The target is PRL2-16.

Target sequence: MAALPVFRWRLAPDGYATRRQLRAQGLRPGGQEVAAQLERPRRRRGPLVAHLYRIDAAKPVRPMTPGRWAALAAANRARRTCPACRRDAGYVIPAALGMCVPCAYPDPADPPRSV

Starting binder sequence: SNEFYEMFEDFGAEDILEYLENQYEEFKKSSKSKLEKLIFLEQMEDQIRYVMKRVETEIIDDKMEKLLERVKKFMKEVKKIRKEVEKEPDQ

Here is the predicted structure of the unmutated complex.
């Protein structure tokens, strides 16, 4: 990929926006590639570099409804749900185990060595 | 990126951070084995790294700089707790 255009803070041309600025307008990047960079120099650190996207290629976000948060929560719960015991493990089921830790290594009251 | 992170495209970075902070608070209340804690903490670090990248590439003002510092502070706490959990006995 060729180097992206770089603009200084407050000097970005019209038609470009960061993800945060797009969201303030009800928009998201929508799968477009980063179109430019915006740099803000810092005194004792490297510059801050924001990504800019084209507004004319941006797509609407879906409305922030209770259903949207519920969908995120449900997707996360599904990833955390052990297929063996059907309980919410509280962490995403590791692919290497295929199940939650208690199912893979039964507890000592039901000793793990009885495996 | 997987389909779960694509859902974050509709959320602001502050909202995602608050969501992760709430998940971490629930984890702190939970009674998990050492191995379970390490699994959760590694996954939390990955999710915080995603948020950190989102915030880093959106910074254009002091408000976003404050948000980045909040994300960095959260990452430092999670990493510190992970080191402490690594010292726990295997029970």
């Amino acid at each position: 990929m060729a180097a992206l255009p770089v603009f200084r803070w407050r000097l970005a041309p019209d038609g470009y926006a960061t993800r945060r600025q797009l969201r303030a307008q009800g928009l998201r990047p929508g799968g477009q590639e980063v179109a430019a960079q915006l740099e803000r120099p810092r005194r004792r650190r490297g510059p801050l570099v924001a990504h800019l996207y084209r507004i004319d290629a941006a797509k609407p976000v879906r409305p922030m409804t209770p259903g949207r948060w519920a969908a995120l929560a449900a997707a996360n719960r599904a990833r955390r749900t052990c297929p063996a015991c059907r309980r919410d493990a509280g962490y995403v089921i590791p692919a290497a185990l295929g199940m939650c830790v208690p199912c893979a290594y039964p507890d000592p009251a039901d000793p793990p060595r009885s495996v | 990126s997987n389909e779960f992170y694509e859902m974050f495209e509709d959320f602001g970075a502050e909202d995602i951070l608050e969501y992760l902070e709430n998940q971490y608070e629930e984890f702190k209340k939970s009674s998990k084995s050492k191995l379970e804690k390490l699994i959760f903490l590694e996954q939390m670090e990955d999710q915080i790294r995603y948020v950190m990248k989102r915030v880093e590439t959106e910074i254009i003002d002091d408000k976003m700089e404050k948000l980045l510092e909040r994300v960095k502070k959260f990452m430092k706490e999670v990493k510190k707790i992970r080191k402490e959990v690594e010292k726990e006995p295997d029970q």

All structures and binding outcomes described here were computed, and none was measured.

The first design combined F8I, D61N and E69I. The binder's F8 had rested against the target's L72, D61 had grazed the target's R40, and E69 had no steady partner. Predicted affinity was essentially unchanged, and the starting sequence remained the working design. I8 still met L72, suggesting that this contact did not need a ring.

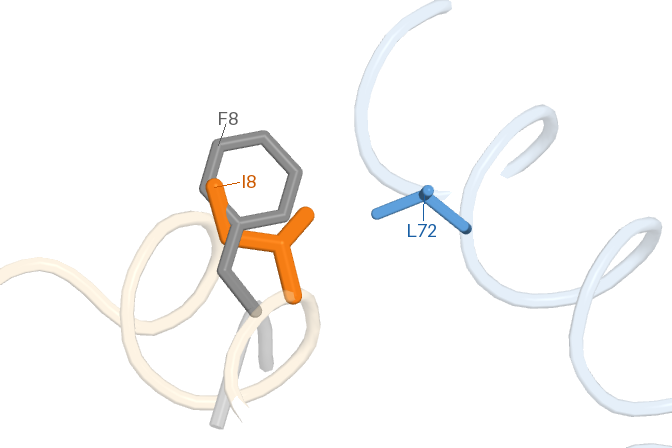
F8I beside the target's L72, with the old side chain gray, the new one orange and target residues blue. The close-ups each come from a single predicted structure, whose polar contacts are dashed; the text follows the consensus of the predictions, so the two can differ.

D15M, Y19V, I39K and T57S altered residues that had touched, respectively, the target's R23 and W69; W69, L72 and N76; Y91 and P94; and H51. The design was a far poorer predicted binder and was dropped. It could not be placed reliably on the target, so no single replacement could be blamed.

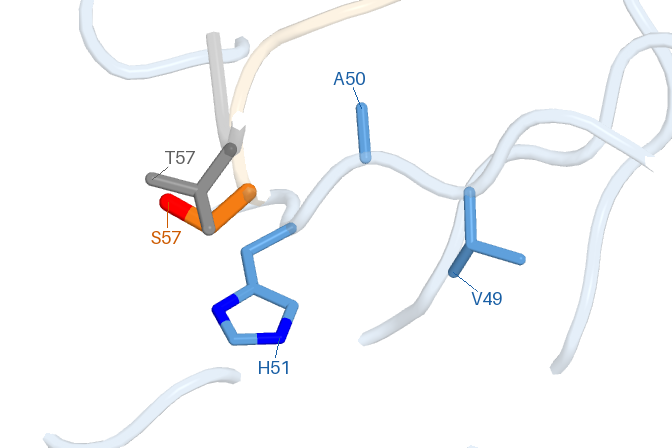
T57S with the target's V49, A50 and H51.

Next came I16Q, T57G and D90N. Only T57 had a steady partner, the target's H51, which it met through both packing and backbone hydrogen bonding. This combination was expected to be a stronger binder and became the working design. G57 kept the backbone bond, so the threonine side chain seemed dispensable, although the gain could not be assigned to one replacement.

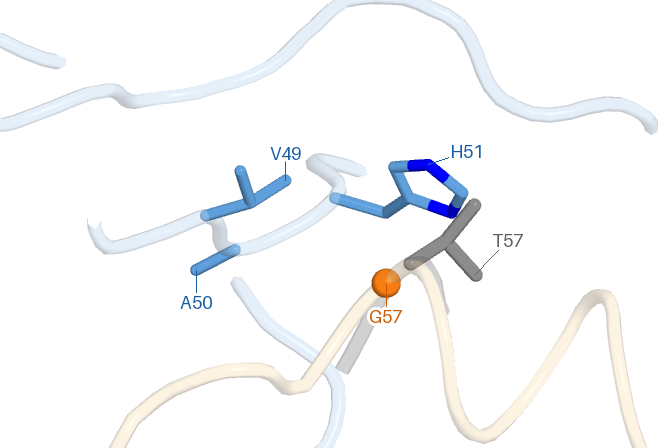
T57G with the target's V49, A50 and H51.

V51L and K63E changed residues without steady target contacts, while R54N removed a positive charge lying against the target's R19. Predicted affinity was lower, and the set was discarded. N54 hydrogen-bonded to R19, but the binder's E58 lost its salt bridge to that arginine, perhaps offsetting the relief of repulsion.

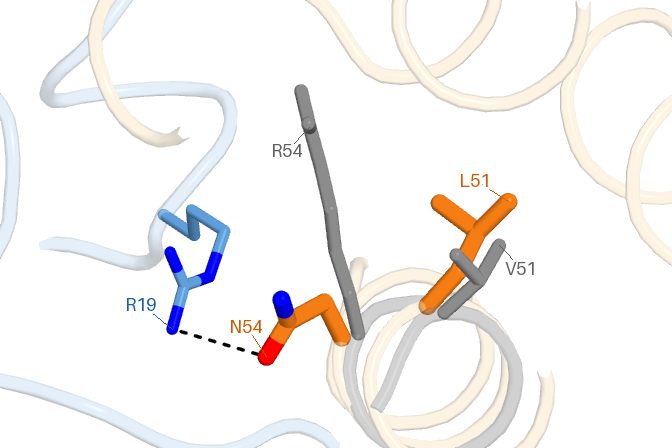
R54N and V51L with the target's R19.

S1W, K32W and G57M were tried together. S1 had no steady partner, while K32 and G57 had hydrogen-bonded to the backbone of the target's A89 and H51, respectively. The change was computed to be unfavorable and was not kept. W32 lay against the target's G90 and Y91, and M57 against H51, but both hydrogen bonds disappeared, as did backbone pairing between the binder's I59 and the target's V49. Added bulk apparently compensated poorly.

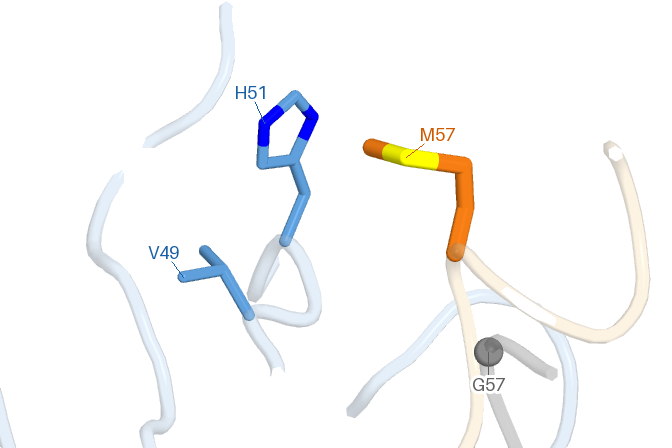
G57M with the target's V49 and H51.

R54N and K63E returned with E42K. Of the old residues, only R54 had a steady contact, with the target's R19. Predicted affinity hardly moved, and the working design stood. N54 again bonded to R19, while E63 only brushed the target's R20. The difference from the earlier set implicated V51L or E42K, though neither position touched the target steadily.

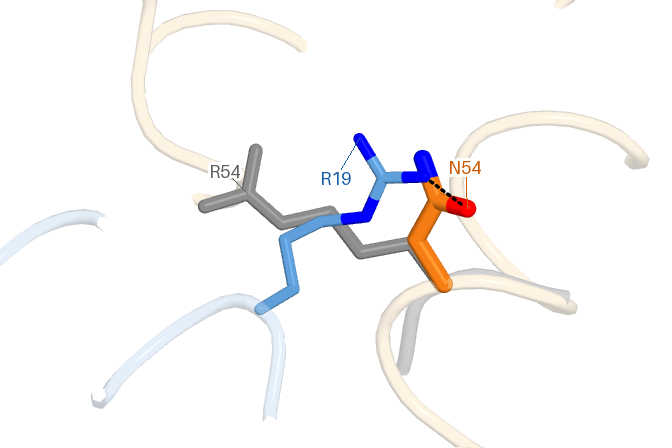
R54N with the target's R19.

The same pair was then joined by F4L and A13Y. On helix 1, F4 had lain against the target's L72, N76 and R79, whereas A13 had no steady partner. The result was a better predicted binder, and all four replacements were carried forward. In a shifted pose, L4 lacked steady contacts, Y13 grazed the target's R19, N54 bonded to R19, and E63 formed a salt bridge with the target's R20. The shift may have let the acidic residues meet the target's arginines more effectively.

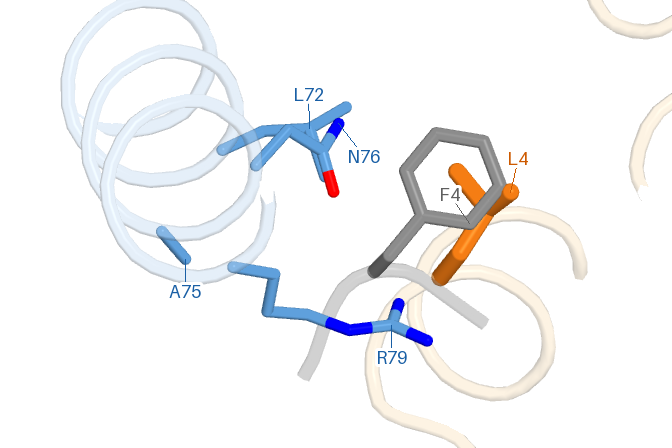
F4L with the target's L72, A75, N76 and R79.

Another design carried N2H, E3K, F11P and Y19W. N2 and E3 had skimmed the target's R79 and A75, F11 had contacted its M64 and W69, and Y19 had hydrogen-bonded to its N76. Predicted affinity was much lower, and the design was set aside. P11 retained both contacts, but W19 traded the hydrogen bond for contact with W69. The binder's E6 and E9 also lost salt bridges, possibly because proline constrained the adjoining loop.

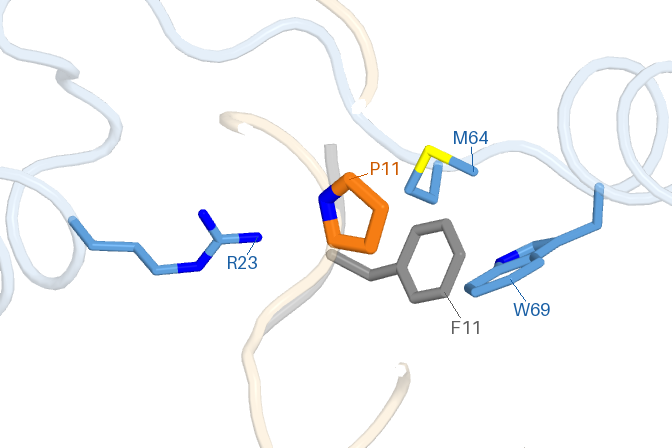
F11P with the target's R23, M64 and W69, the old binder overlaid on the new pose.

K32E, I39F and I59H affected three sites on the target: K32 had bonded to A89, I39 had covered Y91 and P94, and I59 had nestled against W9, T18 and L38. This design was expected to be a weaker binder and was not adopted. F39 additionally reached the target's L97 and V101, but E32 lost the hydrogen bond and H59 met the target's L48 instead. Those losses may have outweighed the broader contact.

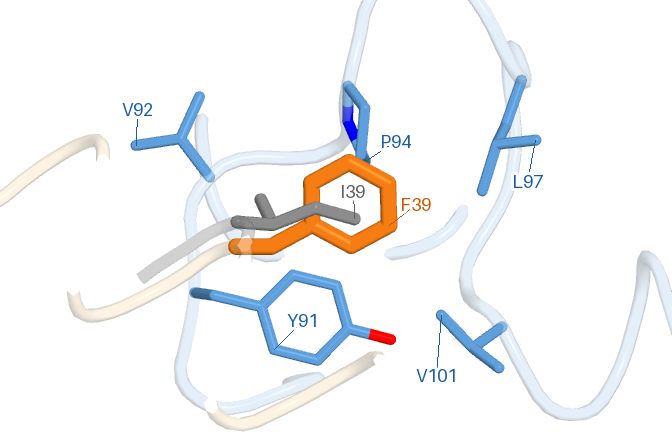
I39F with the target's Y91, V92, P94, L97 and V101.

Y13F, N54Q and E58F followed. Y13 had grazed the target's R19, N54 had bonded to it, and E58 had hydrogen-bonded to the target's T18 and R20 backbone. The set was computed to be strongly unfavorable and was abandoned. F13 leaned on R19, but Q54 had no steady partner and F58, whose side chain cannot accept those bonds, merely brushed the target's V49, A50 and H51. Loss of this polar network was a plausible cause.

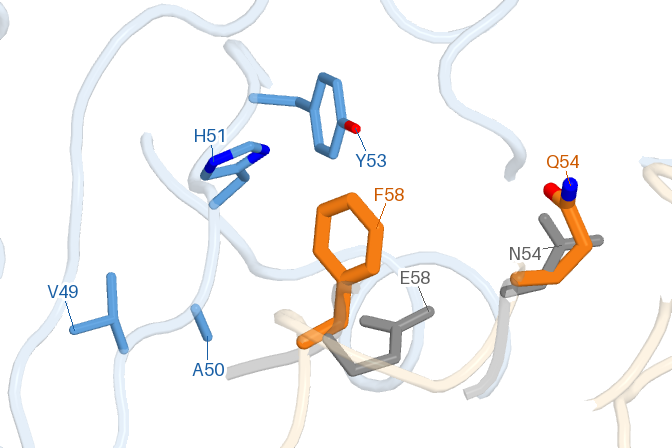
E58F and N54Q with the target's V49, A50, H51 and Y53, the old binder overlaid on the new pose.

Before the replacements I39D, F40Y and E63M, both I39 and F40 had rested on the target's Y91, and E63 had paired with its R20. The design was a much poorer predicted binder and went no further. No dependable binding arrangement emerged, though placing a charge on a nonpolar patch while removing a salt bridge could have been costly.

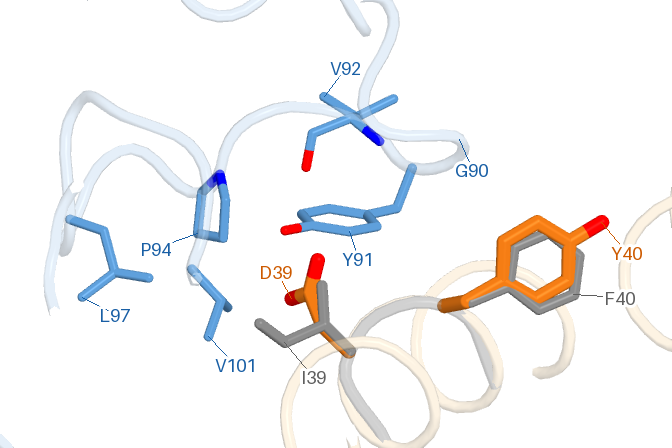
I39D and F40Y overlaid on the earlier pose, with the target's G90, Y91, V92, P94, L97 and V101.

K32E reappeared with F40W and E58Q, at positions that had engaged the target's A89, Y91, and T18 and R20, respectively. Predicted affinity was lower, so the working design was retained. W40 still met Y91, but E32 again lost the bond to A89, and Q58 bonded instead to the backbone of the target's R19 and H51. Even a similarly sized amide seemed unable to reproduce glutamate's role.

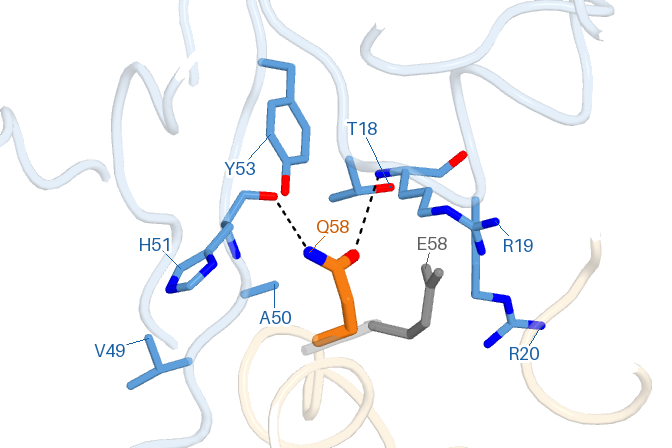
E58Q with the target's T18, R19, R20, V49, A50, H51 and Y53.

In the design with E9Q, I39H and E58D, the former E9 had bridged the target's R19 and R28, I39 had covered its Y91 and P94, and E58 had bonded to its T18 and R20. A weaker binder was expected, and the replacements were left behind. H39 kept both contacts, but Q9 offered hydrogen bonds in place of salt bridges, and the shorter D58 missed T18. Both charge and reach probably mattered.

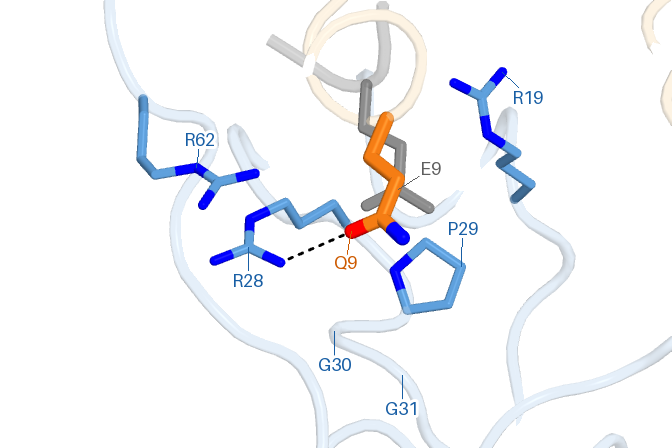
E9Q with the target's R19, R28, P29, G30, G31 and R62.

M7L, F11Y and E63Y replaced residues that had met, in turn, the target's R68 and L72, M64 and W69, and R20. Predicted affinity was far lower, and none was kept. L7 touched M64 and L72, and Y11 stayed on W69 with a backbone bond to the target's R23. Y63 lay against R20 without a salt bridge, and the binder's E6 and E9 each lost one too, suggesting a cost in charge pairing.

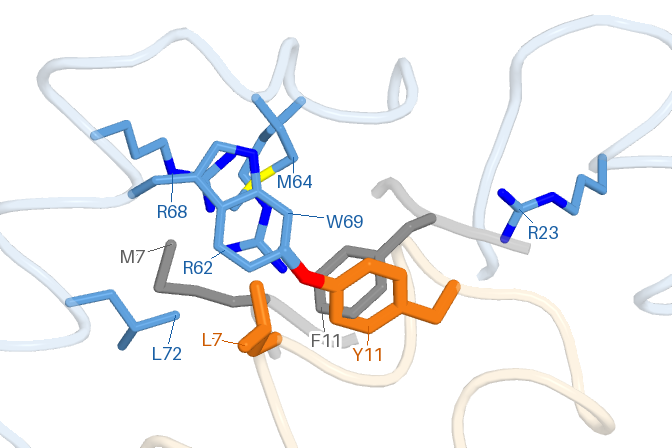
F11Y and M7L with the target's R23, R62, M64, R68, W69 and L72.

M7V and F11M revisited the positions facing the target's R68, L72, M64 and W69, while N90D restored the original residue at a site without steady contacts. The combination was computed to be favorable and became the working design. V7 touched M64 and L72, and M11 touched W69. A compact side chain and a flexible one may have fitted better together, although the contacts alone did not explain the gain.

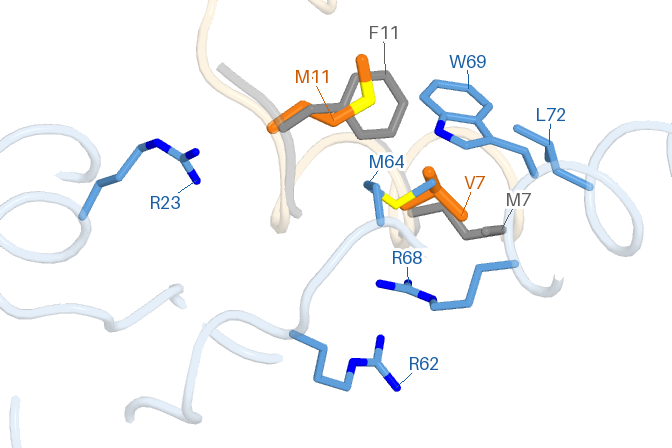
M7V and F11M with the target's R23, R62, M64, R68, W69 and L72.

E3A, E6K and I60F were made together. E3 had skimmed the target's helix around L72, E6 had paired with its R62, and I60 had grazed its R40. The design was a poorer predicted binder and was passed over. F60 gained contact with the target's T18 and a backbone bond to R40, but K6 put a positive charge near the target's R62 and R68, a likely penalty.

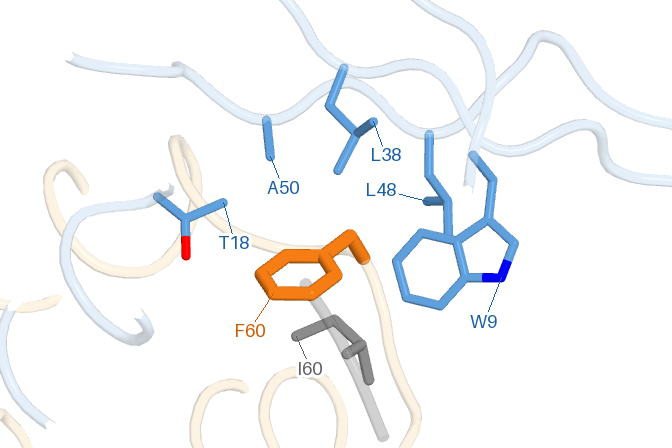
I60F with the target's W9, T18, L38, L48 and A50.

D10E, I39A and E58L altered an aspartate bridging the target's R28, R62 and R68, an isoleucine on its Y91 and P94, and a glutamate bonded to its T18 and R20. This design was expected to be a far weaker binder and was rejected. The pose moved, E10 lost R28, A39 scarcely reached Y91, and L58 made no hydrogen bonds. The binder's E9 also lost both salt bridges, so several anchors probably loosened at once.

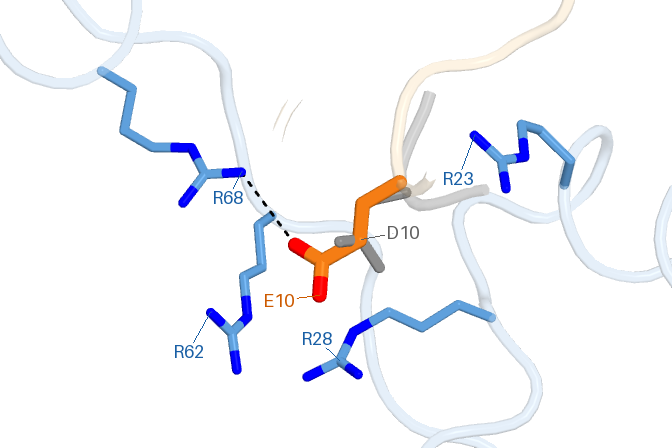
D10E with the target's R23, R28, R62 and R68, the old binder overlaid on the new pose.

The best design overall carried F4L, M7V, F11M, A13Y, I16Q, R54N, T57G and K63E. It was a far better predicted binder than the start, with a confidently modelled interface.

Its sequence: SNELYEVFEDMGYEDQLEYLENQYEEFKKSSKSKLEKLIFLEQMEDQIRYVMKNVEGEIIDDEMEKLLERVKKFMKEVKKIRKEVEKEPDQ

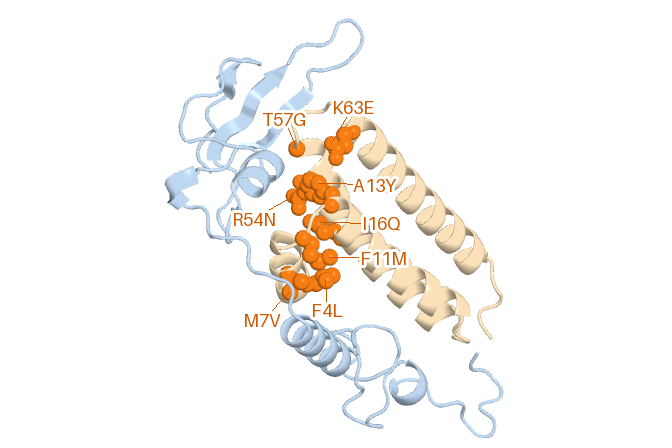
The whole final complex, with the target pale blue, the binder pale orange and side chains differing from the start as orange spheres.

The predictions favored acidic binder residues facing the target's arginines: E6 at R62, E9 at R19 and R28, D10 at R28, R62 and R68, and D61 and E63 at R20. They also favored hydrogen bonds from the binder's N54 to R19, E58 to T18 and R20, Y19 to N76 and K32 to A89, with G57 pairing with the backbone of H51. Moderately sized nonpolar side chains suited binder positions 4, 7 and 11 along the target's M64, W69 and L72, and position 59 against its W9 and L38. The binder's L35, E36, I39, F40 and Q43 held the target's surface from Y91 to Y105.

Because replacements came in groups, the cautions applied to combinations. The predictions disfavored designs that replaced the binder's K32, I39 or E58, neutralized E9 or E63, made position 6 positive, or added bulk at the expense of hydrogen bonds.